# Antibody variants against the NF-κB p105 death domain

The antibody Fv covers a patch on the death domain of human NF-κB p105 (UniProt P19838) made of a loop rich in proline and acidic residues, together with the neighbouring helices. All structures and binding effects described here are predicted by computation, and none is measured.

Target sequence: QGDMKQLAEDVKLQLYKLLEIPDPDKNWATLAQKLGLGILNNAFRLSPAPSKTLMDNYEVSGGTVRELVEALRQMGYTEAIEVIQAAS

Starting design: VH: QVQLVESGGGVVQPGRSLRLSCAASGFTFSSYAMYWVRQAPGKGLEWVAVIWYDGSRKYHADSVKGRFTISRDNSKITLYLQMNSLRTEDTAVYYCARQKTFSHSDAFDIWGQGTLVTVSS VL: DIVMTQSPLSLTVTPGEPASISCRSSQSLLHSQGMNYLDWYLQKPGQSPQVLISYGSARASGVPDRFSGSGSGTDFTLKISRVEAEDVGVYYCMQALQRPYTFGPGTKVDIR

Predicted starting complex, target first:
Amino acid sequence: QGDMKQLAEDVKLQLYKLLEIPDPDKNWATLAQKLGLGILNNAFRLSPAPSKTLMDNYEVSGGTVRELVEALRQMGYTEAIEVIQAAS
Amino acid sequence: QVQLVESGGGVVQPGRSLRLSCAASGFTFSSYAMYWVRQAPGKGLEWVAVIWYDGSRKYHADSVKGRFTISRDNSKITLYLQMNSLRTEDTAVYYCARQKTFSHSDAFDIWGQGTLVTVSS
Amino acid sequence: DIVMTQSPLSLTVTPGEPASISCRSSQSLLHSQGMNYLDWYLQKPGQSPQVLISYGSARASGVPDRFSGSGSGTDFTLKISRVEAEDVGVYYCMQALQRPYTFGPGTKVDIR
């Protein structure tokens, strides 16, 4: 558990790449829904950097790394979880 | 300027091989999934293959599976399509395209000009 | 495979008049996260395709506001409020929900 500031910037950059792949089940839009931010997906898709915008919103809202990992687990996104856990 | 330029097309006999290249410029190539899409003369568009940004996953249409292989070299900023056992129905213009959701779409937002492959005896 | 259909397959429009193109999919393109995975492309004569609309309704950068996309699930519409000479070409819808990604057969738009 911990706040999102504990994630190094290079870990966040890796996560952005992983969330912007052409897989609707493993992208920023599905993560947003799992994090309770799905209503903002229309705003996120208009952003020049949807995954960063999502993650910034999540961080500002007080989101935790533990909840992020649980959302990724619900998506079955093992590779993204490993990126976070390798940094911890 | 964001650009994709295909090359390597030509006239070949059935059963032969060709390798297409797609040189990219003007963007961070290693951040994008890349695609091949083809269009037979006078016909519509057909998706051929996709490759993930890091090359870790590749998928091919059933019509080319086992004969065509998509690949990329991120250090050379180039996408490839290896086409083996070519058939007359593979005759088409081959486009490379990128797909990444940066602001608006998982759509193919940048396309090359295409390279013609003609397979005839 | 998700089958995509378009109607009409061809239409001729008087310049300045509207055009409407229908696209239908054999299964819903609406993902549970709320996005429709339906794109529209225009291929002008002698050119490679260019994206017009993503996610059913989002105009791509540089696309004029006379183009609009609507619909959800299995039924989608592209409208051109006033057709101009530069709009001539073949319009394709494509689903990107699941592989293999599939295109509609195209709608050829000409002007009188």
């Amino acid at each position: 558990q911990g706040d999102m500031k504990q994630l190094a910037e290079d870990v966040k950059l890796q996560l952005y790449k992983l969330l912007e792949i052409p897989d609707p089940d493993k992208n920023w839009a599905t993560l947003a829904q799992k994090l309770g931010l799905g209503i903002l997906n229309n705003a996120f898709r208009l952003s020049p950097a949807p995954s960063k915008t999502l993650m910034d919103n999540y961080e500002v809202s007080g989101g935790t790394v533990r909840e992020l990992v649980e959302a990724l687990r619900q998506m079955g996104y093992t590779e993204a979880i490993e990126v976070i856990q390798a940094a911890s | 300027q964001v650009q994709l330029v295909e090359s390597g097309g030509g006239v070949v006999q059935p059963g032969r091989s060709l390798r297409l290249s797609c040189a990219a410029s003007g963007f961070t190539f290693s951040s994008y999934a890349m695609y091949w899409v083809r269009q037979a003369p006078g016909k519509g568009l057909e998706w051929v293959a996709v490759i993930w940004y890091d090359g870790s996953r590749k998928y091919h249409a059933d019509s080319v599976k086992g004969r065509f292989t998509i690949s990329r070299d991120n250090s050379k900023i180039t996408l490839y399509l290896q086409m083996n056992s070519l058939r007359t129905e593979d005759t088409a213009v081959y486009y490379c395209a990128r797909q990444k959701t940066f602001s608006h779409s998982d759509a193919f937002d940048i396309w090359g000009q295409g390279t013609l492959v003609t397979v005839s005896s | 495979d998700i089958v995509m259909t378009q109607s009409p397959l061809s239409l001729t429009v008087t310049p300045g008049e509207p055009a409407s193109i229908s696209c239908r999919s054999s299964q819903s393109l609406l993902h549970s996260q709320g996005m429709n995975y339906l794109d529209w492309y225009l291929q002008k004569p002698g050119q490679s395709p260019q994206v017009l609309i993503s996610y059913g309704s989002a105009r791509a950068s540089g696309v004029p506001d006379r183009f609009s996309g609507s619909g959800s699930g299995t039924d989608f519409t592209l409208k051109i409020s006033r057709v101009e000479a530069e709009d001539v070409g073949v319009y394709y819808c494509m689903q990107a929900l699941q592989r293999p990604y599939t295109f509609g057969p195209g709608t050829k738009v000409d002007i009188r």

HC and LC mark the antibody's heavy and light chains. Numbering is sequential along each chain and follows no antibody scheme.

At the start, HC Ala33, Trp52 and Tyr53 gather around target Ile21 and Pro22, while LC His31 and Tyr37 flank target Pro24. LC Met35 and Tyr55 lie against target Arg45. Each variant is built on, and compared with, the best design so far, called the working design.

## Variant 1

HC S30W/HC S103Y/LC Q33S is expected to hurt. Beforehand, HC Ser30 grazes target Lys17, HC Ser103 rests on target Pro48, and LC Gln33 lies along target Ala29, Thr30 and Gln33. The variant has no reliable pose. Crowding by the aromatics or lost LC packing could be responsible, but the effects cannot be separated.

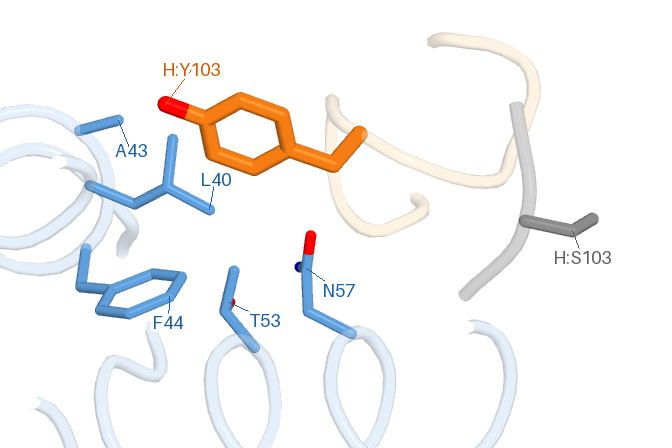
HC S103Y, with the old binder overlaid on the new pose, shows the old side chain in gray, the new in orange, and target residues including Leu40, Ala43 and Phe44 in blue. These views use one predicted model apiece and draw its polar contacts as dashes; the description keeps to bonds found in a majority of the models.

## Variant 2

HC Q99F/H104Q is also expected to hurt. HC Gln99 only brushes target Pro22, while HC His104 touches target Leu46 and shares a backbone hydrogen bond with target Arg45. The altered antibody cannot be placed with confidence, so the cause remains open.

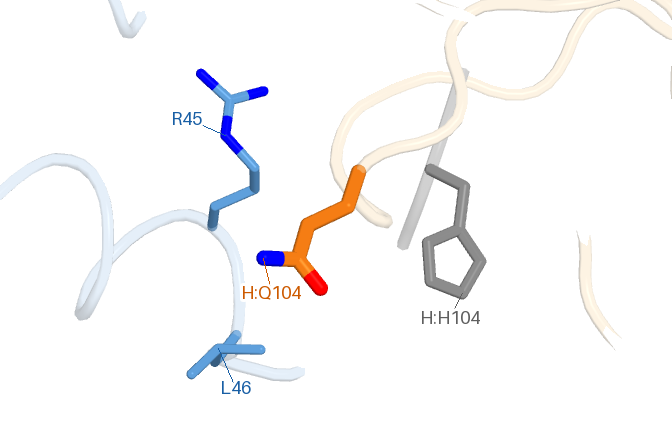
HC H104Q is shown with target Arg45 and Leu46, the old binder overlaid on the new pose.

## Variant 3

HC W52Y/LC Q33D/LC L97W is expected to make little difference, and the starting design stays. The pose changes, however. HC residue 52 leaves target Ile21 and Pro22 for Val60 and Ser61, LC Asp33 skims target Glu9, and LC Trp97 meets target Lys5. The result therefore says little about how these side chains suit the original site.

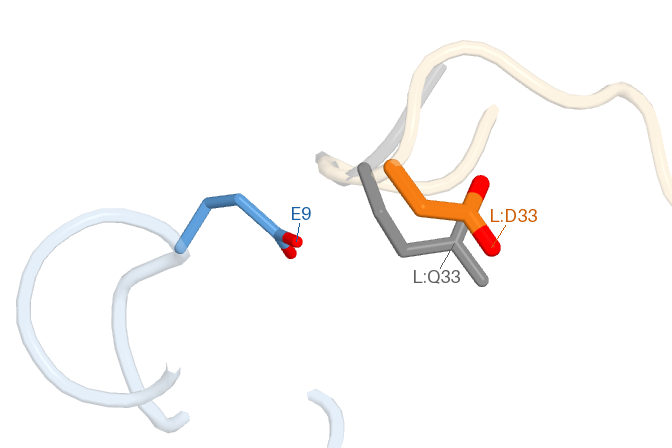
LC Q33D is shown with target Glu9, the old binder overlaid on the new pose.

## Variant 4

HC T101S/HC H104G/LC Q33N is expected to help and becomes the working design. LC Asn33, in CDR-L1, keeps the packing against target Ala29 and Thr30 and the backbone hydrogen bond to Asn41. It gives up target Gln33 but adds a hydrogen bond to Thr30, suggesting that the shorter amide fits this helix.

In CDR-H3, HC Ser101 remains peripheral and HC Gly104 loses the histidine's contacts. Elsewhere, LC Met35 reaches target Asn41 and LC Ser57 hydrogen-bonds to target Arg45. No single substitution can take the credit.

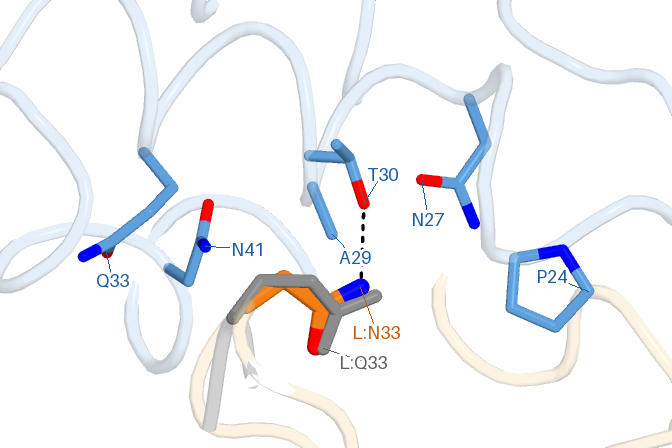
LC Q33N appears among target residues including Ala29, Thr30 and Asn41.

## Variant 5

On its own, LC H31Q is expected to hurt badly. The CDR-L1 histidine rests against target Pro24 and hydrogen-bonds to Asp25, whereas glutamine yields no dependable pose. Glutamine can also form hydrogen bonds, so the ring's shape probably matters.

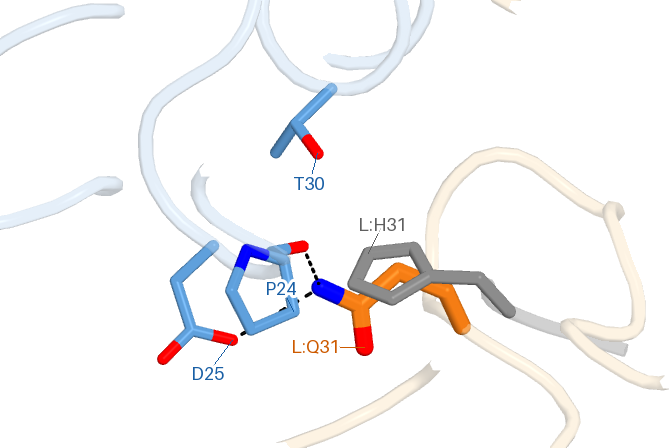
LC H31Q is drawn beside target Pro24, Asp25 and Thr30.

## Variant 6

Little change is expected from HC R57Q, which is not kept. The CDR-H2 arginine forms a salt bridge with target Glu79, while glutamine finds no lasting partner. The bridge apparently contributes little overall.

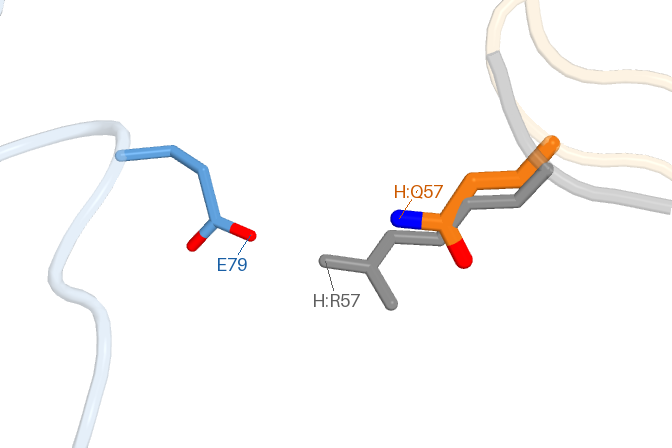
HC R57Q is shown with target Glu79.

## Variant 7

Together, HC A33E/HC G104H/LC N33Q are expected to hurt severely, and no clear pose emerges. Two substitutions restore starting residues, removing the asparagine that bonds to target Thr30. The other puts a larger, charged group where HC Ala33 meets target Pro22, plausibly a poor match for an acidic loop.

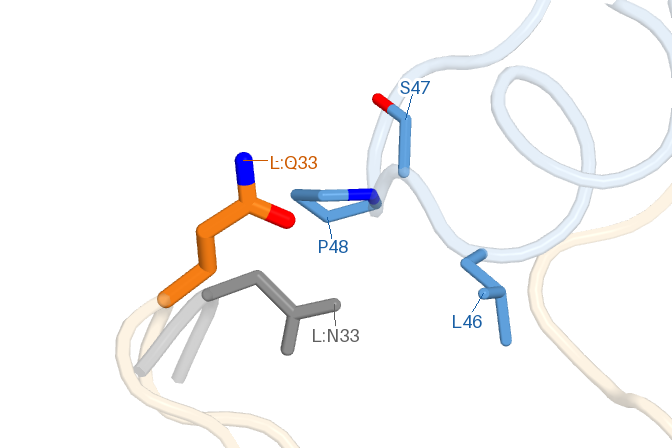
LC N33Q is shown with target Leu46, Ser47 and Pro48, the old binder overlaid on the new pose.

## Variant 8

HC G104H/LC N33Q/LC Y101W is likewise expected to hurt greatly, leaving the placement uncertain. In CDR-L3, LC Tyr101 hydrogen-bonds to the backbone of target Pro22, and tryptophan lacks its hydroxyl. Because the two reversions also occur in variant 7, they could account for much of both results.

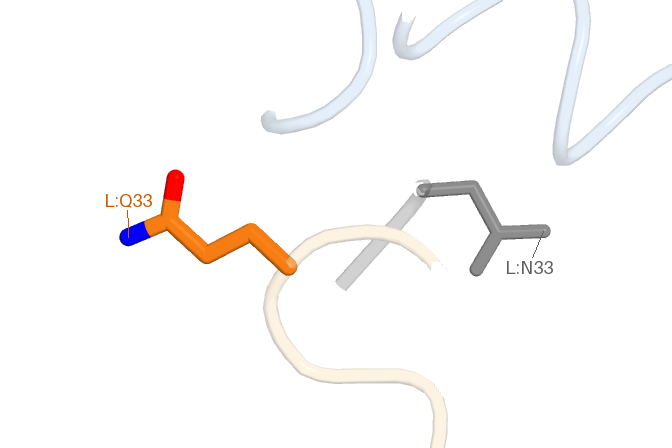
LC N33Q is shown with the old binder overlaid on the new pose and no target residue near enough to draw.

## Variant 9

The conservative substitution HC R57K is expected to help, and it joins the working design. In this model the salt bridge to target Glu79 disappears, and the lysine sits near the similarly charged target Lys26. These contacts do not explain the gain.

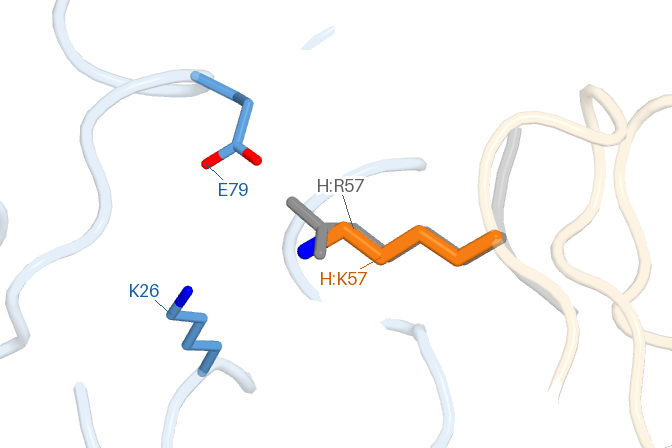
HC R57K appears with target Lys26 and Glu79.

## Variant 10

HC F102K/LC M35Y/LC Y37F is expected to hurt substantially and gives no trustworthy pose. In the working design, HC Phe102 lies against target Glu20 and bonds backbone to backbone with Ala49, while LC Met35 covers target Asn41 and Arg45. LC Tyr37 touches target Pro24 and hydrogen-bonds to Asn27. Losing the HC ring or the LC Tyr37 hydroxyl may contribute.

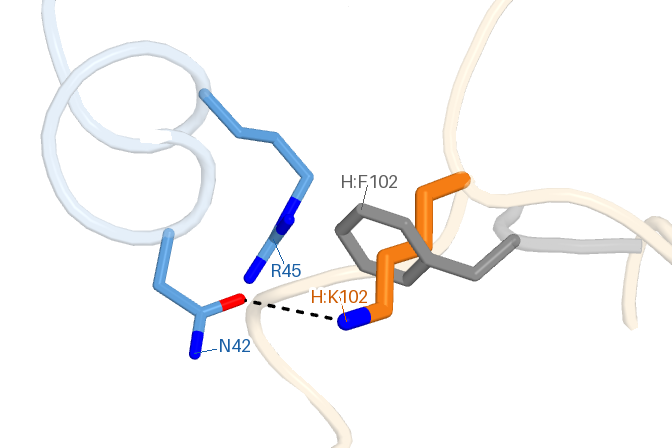
HC F102K is shown with target Asn42 and Arg45, the old binder overlaid on the new pose.

## Variant 11

The expected effect of HC K57Q/LC Y37W/LC A58W is roughly neutral, so it is set aside. HC Gln57 hydrogen-bonds to target Glu79, and LC Trp58 contacts target Arg45 as alanine does. LC Trp37 gives up the bond to target Asn27 and spreads across Pro22, Asp23 and Pro24.

The pose shifts: HC Ala33 and Trp52 leave target Pro22, and HC Ser31 replaces HC Tyr53 at target Lys17. Gains and losses seem to cancel.

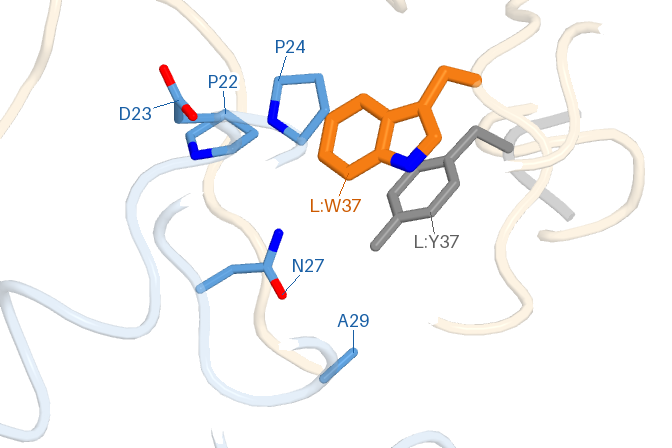
LC Y37W is drawn with target residues including Pro22, Asp23, Pro24 and Asn27.

## Variant 12

HC F102W/LC M35F/LC A58D is expected to help, and all three substitutions carry forward. LC Phe35 retains contact with target Asn41 and Arg45 and extends to Trp28 and Ala29. In CDR-L2, LC Asp58 turns simple packing into a salt bridge with target Arg45. HC Trp102 stays on target Glu20 but lacks the backbone bond to Ala49.

LC Tyr55 and Ser57 lose their hydrogen bonds to target Arg45, and the tyrosine also leaves target Trp28. Broader packing and charge pairing may outweigh these losses, though neither is tested alone.

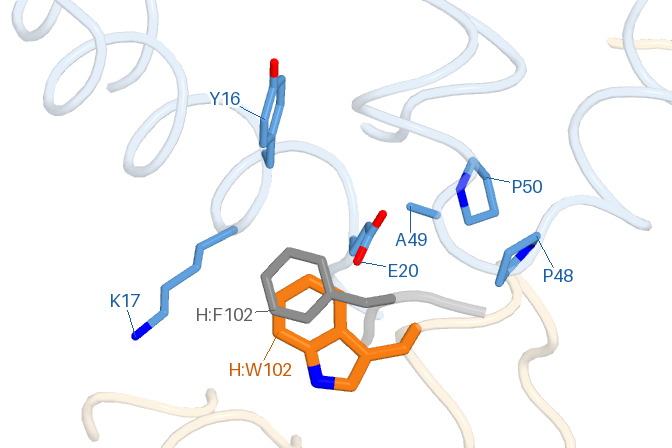
HC F102W appears among target residues including Glu20, Pro48, Ala49 and Pro50.

## Variant 13

HC W102F/LC N33D/LC F35M is expected to hurt sharply, with no convincing pose. It shrinks the ring on target Glu20, removes the ring on target Trp28 and Ala29, and replaces the amide at target Thr30 with an acid. Charged aspartate cannot donate a side-chain hydrogen bond, which might compound the reduced packing.

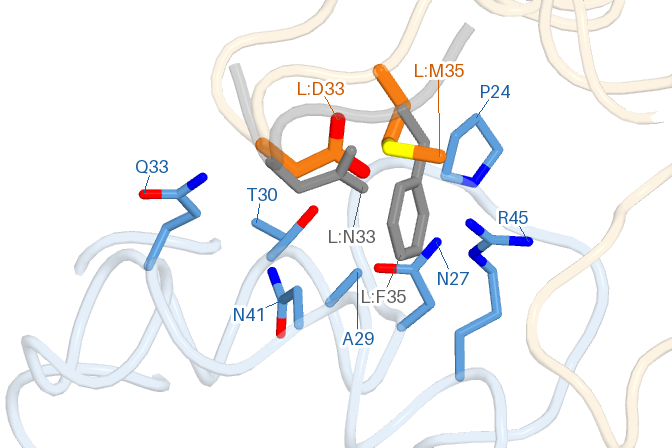
LC N33D/F35M is shown with target residues including Ala29, Thr30, Asn41 and Arg45.

## Variant 14

HC D106I is expected neither to help nor to hurt, and is not adopted. Neither side chain at this CDR-H3 position makes a persistent target contact. HC Trp102 gains packing against target Tyr16 and hydrogen bonds to Glu20, without evident benefit.

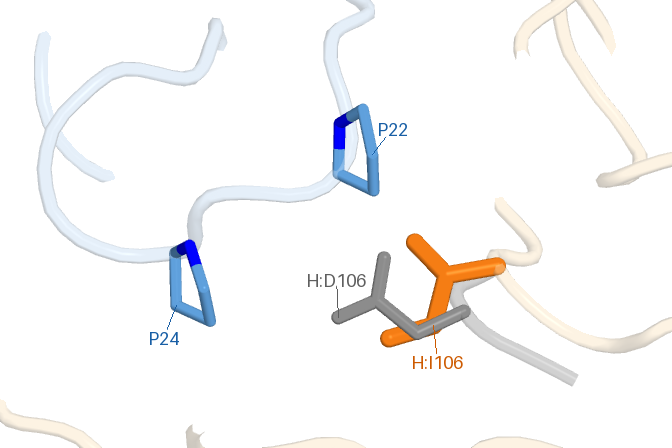
HC D106I is drawn with target Pro22 and Pro24.

## Final design

The best design is variant 12, which carries HC R57K/T101S/F102W/H104G and LC Q33N/M35F/A58D. Together these substitutions are expected to help greatly relative to the start, although confidence in the modelled interface is moderate.

Final sequence: VH: QVQLVESGGGVVQPGRSLRLSCAASGFTFSSYAMYWVRQAPGKGLEWVAVIWYDGSKKYHADSVKGRFTISRDNSKITLYLQMNSLRTEDTAVYYCARQKSWSGSDAFDIWGQGTLVTVSS VL: DIVMTQSPLSLTVTPGEPASISCRSSQSLLHSNGFNYLDWYLQKPGQSPQVLISYGSDRASGVPDRFSGSGSGTDFTLKISRVEAEDVGVYYCMQALQRPYTFGPGTKVDIR

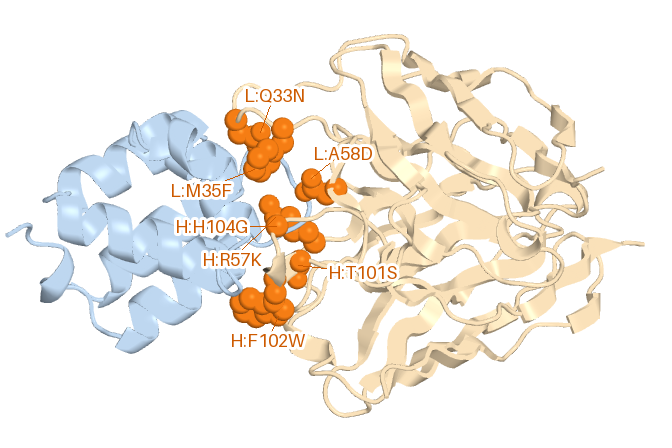
The whole final complex shows the target in pale blue, the binder in pale orange, and side chains that differ from the start as orange spheres.

## What the target wants from a binder

The predictions favor rings around the target's proline-containing loop: HC Trp52 and Tyr53 for packing, and LC His31, Tyr37 and Tyr101 for hydrogen bonds. LC His31 has the most direct support. Against the helices, they favor a short amide at LC 33, phenylalanine at LC 35 and an acid at LC 58 facing target Arg45. CDR-H3 fares best with a large aromatic at HC 102 and small residues at HC 101 and 104. These helix and CDR-H3 preferences rest on combined substitutions.

At HC 57, lysine is preferred to arginine. In the final model it pairs with target Glu79 while remaining near Lys26.

The predictions argue most clearly against glutamine at LC 31. More tentatively, they disfavor charge at HC 33, HC 102 or LC 33 in this pose, phenylalanine at LC 37 and tryptophan at LC 101.